The starting design was an antibody Fv directed at the UPF0235 protein C0612_04695 from Thermodesulfobacteriota.

Target sequence: MKCIACLQDNTLALNVYVQPRASKNRVAGMHGNAIKICVTAPPVENSANEAVIHFIAKLLGVSKSSVSIKSGTQARNKKLIICNLALKEAQEALTRAL

Starting design: VH: EVQLVESGGGLVQPGGSLRLSCAASEFTISDYGMSWVRQAPGKGLEWVSVIYAGGDTFYADSVKGRFTISRDSSKNTLYLQMNSLRAEDTAVYYCARLPGYTPLAYWGQGTLVTVSS VL: DIQMTQPPSPLFASVGDRVTITCRASQSINEFLAWYQQKPGKAPKLLIYKADSLESGVPSRFSGSGSETEFTLTISSLQPDDFATYYCQQVEDDLHTFGQGTKVEIK

Residues are numbered sequentially along each chain, not by an antibody scheme. Nothing was measured in a laboratory; all structures and outcomes were computed.

The light chain lay against the target helix bearing His54, Phe55 and Lys58, and also reached target Asn25 and Arg96. Heavy-chain CDR-H2 covered target Gly61 to Ser65 and Asn84, while CDR-H3 met target Leu59, Gly61, Ala93 and Ala97. Each trial was compared with the template, the best design up to that point.

## Trial 1

Heavy-chain Tyr101Trp replaced a CDR-H3 residue that packed against target Leu59 and Ala97. The variant was predicted to bind far less well than the template. It could not be placed reliably on the target, perhaps because the larger indole did not fit.

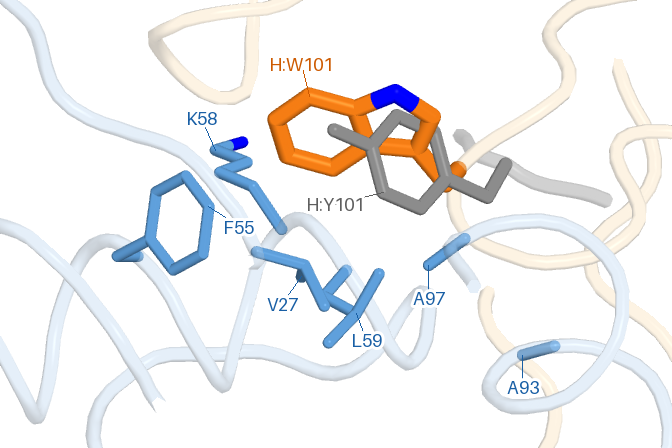
Heavy-chain Tyr101Trp near target Phe55, Leu59 and Ala97, with the old side chain gray, the new one orange and target residues blue. Each close-up shows one of several predicted models, with close polar atoms joined by dashes; only those that persist from model to model count as bonds in the text.

## Trial 2

Light-chain Asn30Asp altered a CDR-L1 residue resting against target Asn25. With this replacement, the target was predicted to be held more tightly, and the variant became the template. Asp30 kept the packing and added a hydrogen bond to Asn25, although heavy-chain Ala53 lost its packing on target Asn84. The carboxylate probably made a better acceptor for the target's amide.

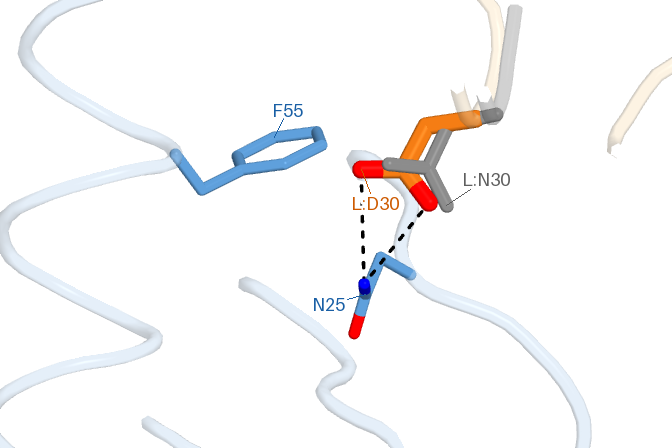
Light-chain Asn30Asp with target Asn25 and Phe55.

## Trial 3

Light-chain Phe32Asp replaced a CDR-L1 ring lying on target Phe55 and Lys58. Following the change, predicted binding fell sharply. No dependable pose emerged, and a small charged group was probably a poor substitute on this largely nonpolar patch.

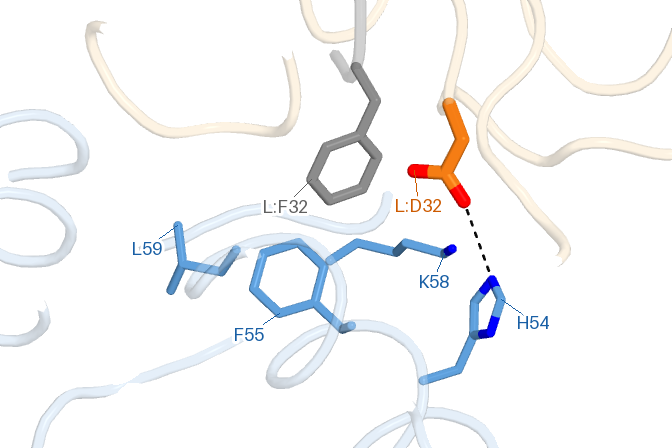
Light-chain Phe32Asp with target His54, Phe55, Lys58 and Leu59.

## Trial 4

Heavy-chain Asp56Asn was paired with light-chain Glu55Asp. In CDR-H2, Asp56 had hydrogen-bonded to target Ser63 and Ser65; in CDR-L2, Glu55 had formed a salt bridge with target Arg96. Applied to the template, the pair strongly disfavored predicted binding. The pose became uncertain, and this trial could not separate the lost charge from the shortened side chain.

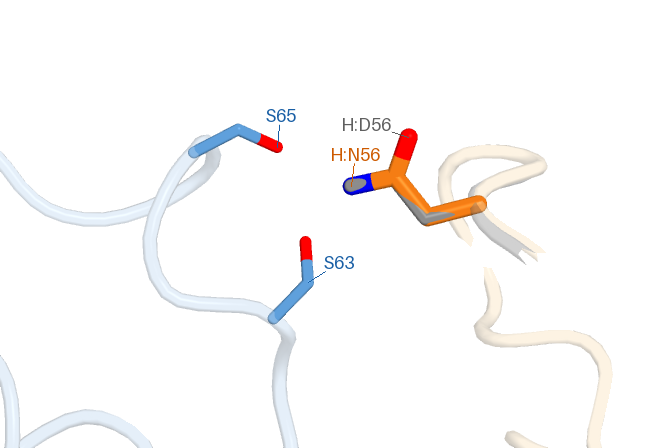
Heavy-chain Asp56Asn with target Ser63 and Ser65, the variant overlaid on the earlier design's pose.

## Trial 5

Heavy-chain Leu98Arg changed a CDR-H3 residue that had no consistent target contact in the template. The variant roughly matched the template in predicted binding and was not retained. Arg98 only grazed target Glu89, apparently too little to matter.

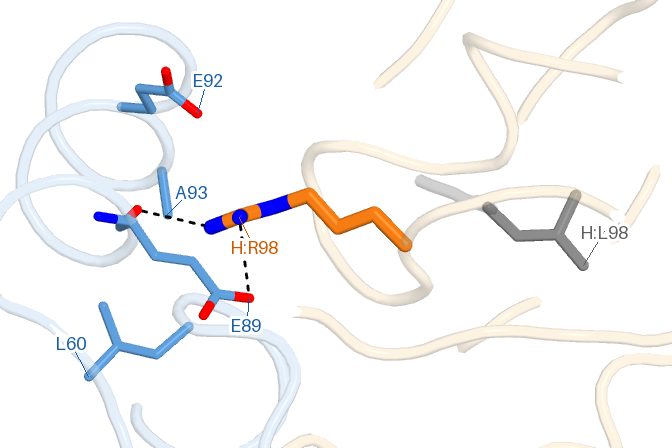
Heavy-chain Leu98Arg near target Leu60, Glu89, Glu92 and Ala93, the old binder overlaid on the new pose.

## Trial 6

Heavy-chain Asp56His put an imidazole in place of the carboxylate bonded to target Ser63 and Ser65. With it, the target was expected to be held far more weakly. No reliable pose was found, suggesting that histidine could not reproduce the aspartate's fit to the two hydroxyls.

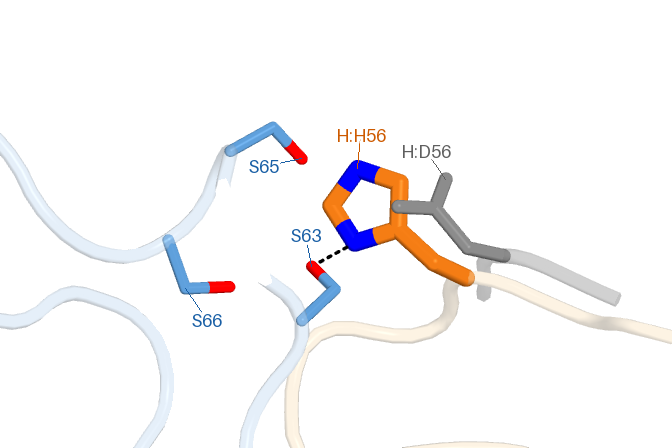
Heavy-chain Asp56His with target Ser63, Ser65 and Ser66.

## Trial 7

Heavy-chain Asp56Asn was tested alone, opposite the same two target serines. Following this replacement, the binder was predicted to bind far less tightly. The pose was again unresolved. Because asparagine nearly matches aspartate in shape, the charge or the second acceptor oxygen probably mattered. This replacement sufficed to explain Trial 4, leaving the effect of light-chain Glu55Asp unknown.

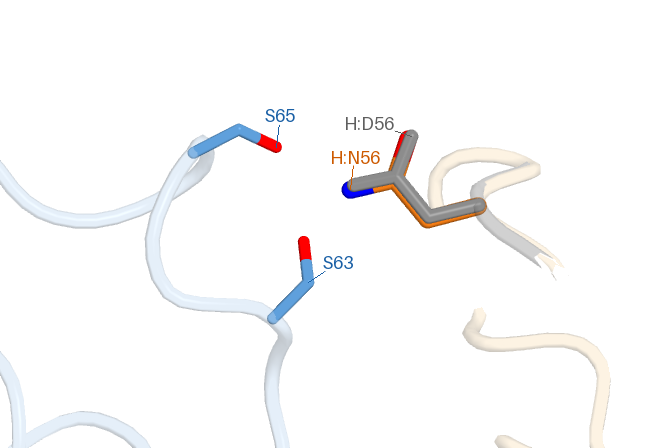
Heavy-chain Asp56Asn with target Ser63 and Ser65, the variant superposed on the earlier design's pose.

## Trial 8

Heavy-chain Tyr101Leu exchanged the ring contacting target Leu59 and Ala97 for a branched aliphatic group. It strongly disfavored computed binding. Leu101 still packed on Leu59 but no longer reached Ala97. Together with the tryptophan result, this suggested a need for tyrosine's particular size or its hydroxyl, beyond hydrophobicity.

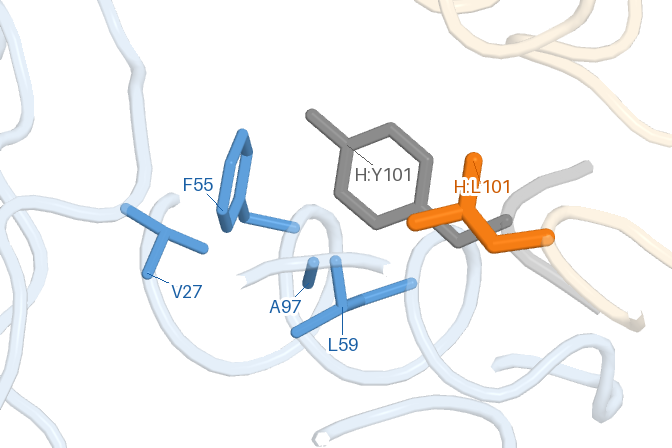
Heavy-chain Tyr101Leu with target Val27, Phe55, Leu59 and Ala97.

## Trial 9

Light-chain Glu92Asp shortened a CDR-L3 residue that packed on target His54 and hydrogen-bonded to it through both backbone and side chain. The variant fell far below the template in predicted binding. Asp92 preserved the hydrogen bonding but lost the packing, so glutamate's extra methylene probably supplied a useful fit against the histidine.

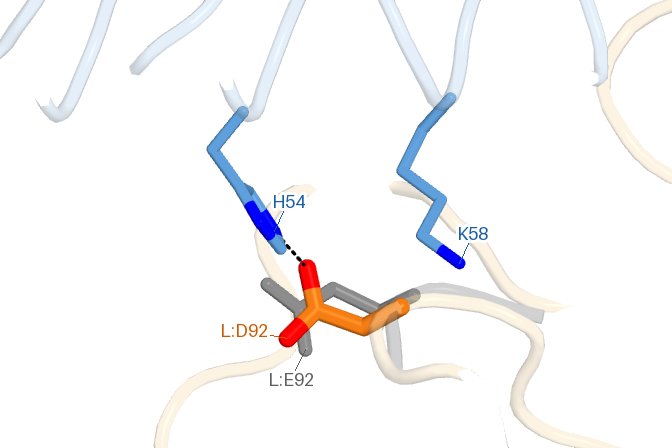
Light-chain Glu92Asp with target His54 and Lys58.

## Trial 10

Heavy-chain Leu98Arg was combined with light-chain Val91Asp in CDR-L3. Leu98 lacked a stable contact, and Val91 only brushed target Lys58. With both replacements, the target was predicted to be held more tightly, and both entered the template.

Arg98 lightly touched target Gly61, Asp91 remained marginal to Lys58, and heavy-chain Tyr101 lost its packing on target Ala97. These contacts did not explain the gain. Since Leu98Arg alone had been neutral, Asp91 probably contributed, alone or with Arg98, perhaps through longer-range attraction to Lys58.

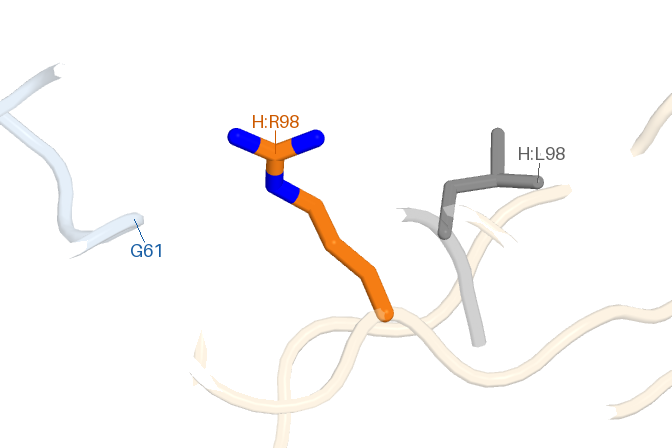
Heavy-chain Leu98Arg with target Gly61, the old binder overlaid on the new pose.

## Trial 11

Heavy-chain Pro99Ser replaced a CDR-H3 proline at the edge of contact with target Glu89. Following the change, predicted binding was weaker. Ser99 made no persistent contact, although heavy-chain Tyr101 regained target Ala97. The proline may have served mainly to constrain the loop.

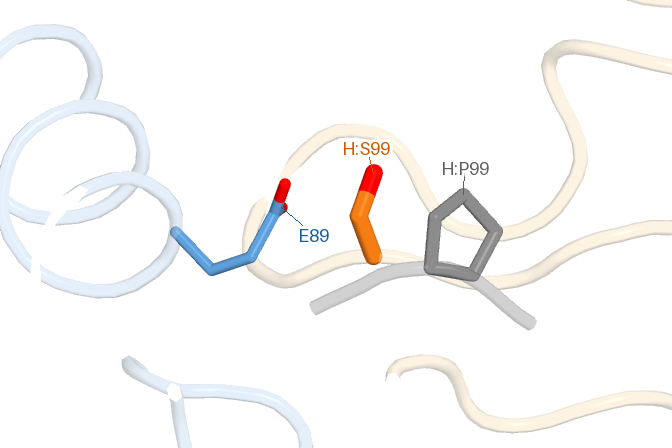
Heavy-chain Pro99Ser with target Glu89.

## Trial 12

Heavy-chain Tyr32Glu and Pro99Lys were introduced together. Tyr32, in CDR-H1, had packed on target Glu89, which Pro99 grazed. Applied to the template, the pair disfavored predicted binding. Glu32 still packed there but brought like charges together, as did Lys99 near target Arg96. Either repulsion, or the loss of proline again, could have been responsible.

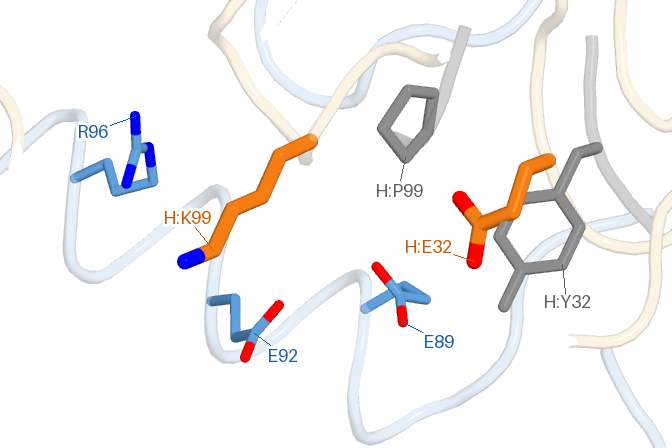
Heavy-chain Tyr32Glu and Pro99Lys with target Glu89, Glu92 and Arg96.

## Trial 13

Heavy-chain Asp56Phe substituted a nonpolar ring for the hydrogen-bond partner of target Ser63 and Ser65. The variant was predicted to underperform the template, though less severely than the asparagine and histidine variants had theirs. Phe56 packed on both serines, and light-chain Lys50 gained a hydrogen bond to the target Ala97 backbone. These contacts may have partly offset the lost serine bonds.

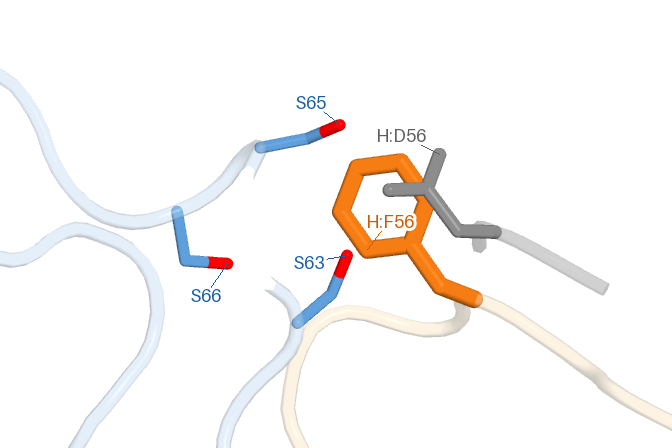
Heavy-chain Asp56Phe with target Ser63, Ser65 and Ser66.

## Trial 14

Heavy-chain Gly100Leu added a side chain where CDR-H3 skimmed target Leu60, Gly61 and Glu89. With it, the target was expected to be held far more weakly. The complex had no trustworthy pose. Leucine probably crowded this close approach or prevented a backbone conformation open to glycine.

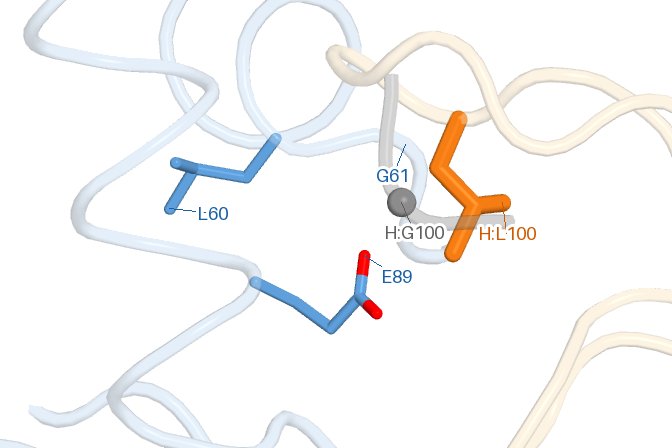
Heavy-chain Gly100Leu with target Leu60, Gly61 and Glu89, the variant overlaid on the earlier design's pose.

## Trial 15

Heavy-chain Ala53Thr enlarged a CDR-H2 residue in faint contact with target Asn84. Following this replacement, the binder was predicted to bind more tightly, and it became the template. Thr53 hydrogen-bonded to the Asn84 backbone, its hydroxyl probably turning a loose contact into a specific one.

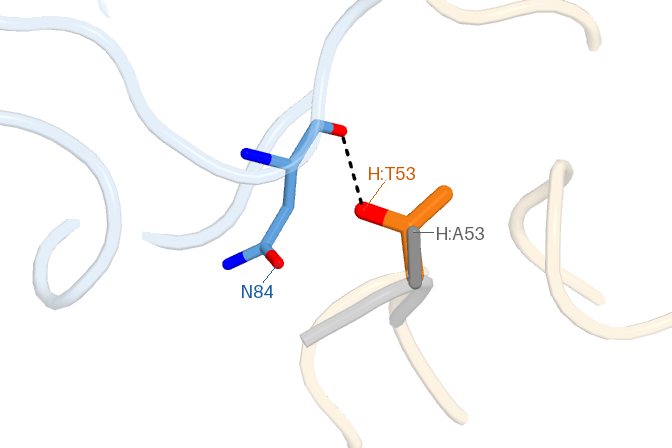
Heavy-chain Ala53Thr with target Asn84.

## Trial 16

Heavy-chain Thr53Val and Asp56Glu altered the residues bonded, respectively, to the target Asn84 backbone and to target Ser63 and Ser65. Together they strongly disfavored predicted binding.

Val53, lacking a hydroxyl, only brushed target Asn84 and Glu89, while Glu56 kept both serine bonds. Heavy-chain Tyr101 and light-chain Lys50 gained contacts with target Ala97, but heavy-chain Gly100 lost a backbone hydrogen bond to target Gly61. The missing hydroxyl, a shift forced by the longer acid, or both could have caused the decline.

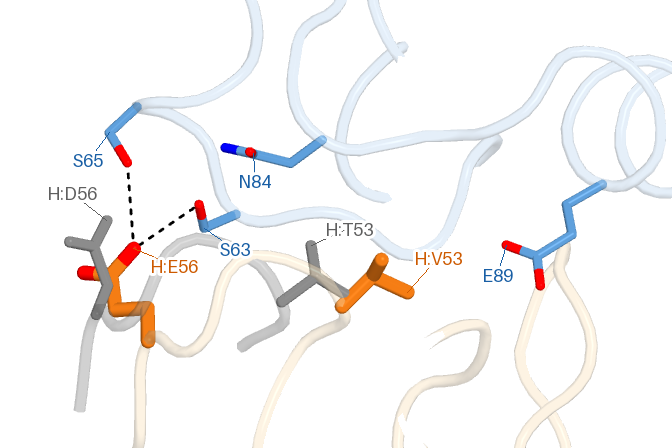
Heavy-chain Thr53Val and Asp56Glu with target Ser63, Ser65, Asn84 and Glu89.

## Resulting design

The best design came from Trial 15 and carried heavy-chain Ala53Thr and Leu98Arg with light-chain Asn30Asp and Val91Asp. It was predicted to bind far better than the starting design, with a confidently modelled interface.

Final design: VH: EVQLVESGGGLVQPGGSLRLSCAASEFTISDYGMSWVRQAPGKGLEWVSVIYTGGDTFYADSVKGRFTISRDSSKNTLYLQMNSLRAEDTAVYYCARRPGYTPLAYWGQGTLVTVSS VL: DIQMTQPPSPLFASVGDRVTITCRASQSIDEFLAWYQQKPGKAPKLLIYKADSLESGVPSRFSGSGSETEFTLTISSLQPDDFATYYCQQDEDDLHTFGQGTKVEIK

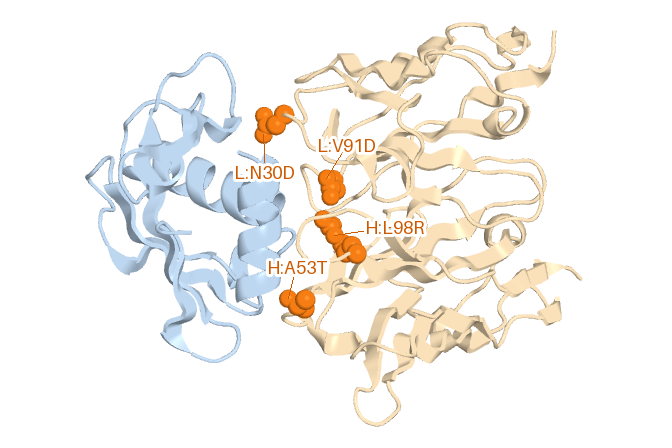
The final complex, with the target pale blue, the binder pale orange and side chains differing from the start as orange spheres.

## What the predictions favored

Along the target helix from His54 to Leu59, the predictions favored light-chain Phe32 on Phe55, Lys58 and Leu59, and the full length of light-chain Glu92 on His54. Light-chain Asp93 and Asp94 held target Lys58 through a backbone hydrogen bond and a salt bridge, though neither was varied. Light-chain Asp91 nearby was favored in combination with heavy-chain Arg98.

In and beside the target's loops, short hydrogen-bonding side chains were preferred: light-chain Asp30 for Asn25, heavy-chain Thr53 for the Asn84 backbone, and heavy-chain Asp56 for Ser63 and Ser65. In heavy-chain CDR-H3, the predictions favored Pro99, Gly100 against target Gly61, and Tyr101. In the final model, that tyrosine lay along target Glu89, Glu92, Ala93 and Arg96, hydrogen-bonding to Glu92.

The predictions argued against bulk at heavy-chain position 100, against replacing heavy-chain Pro99, Tyr101 or Asp56, and against an acid at light-chain position 32 or a shorter one at 92. Less certainly, they also disfavored like charges beside target Glu89 and Arg96.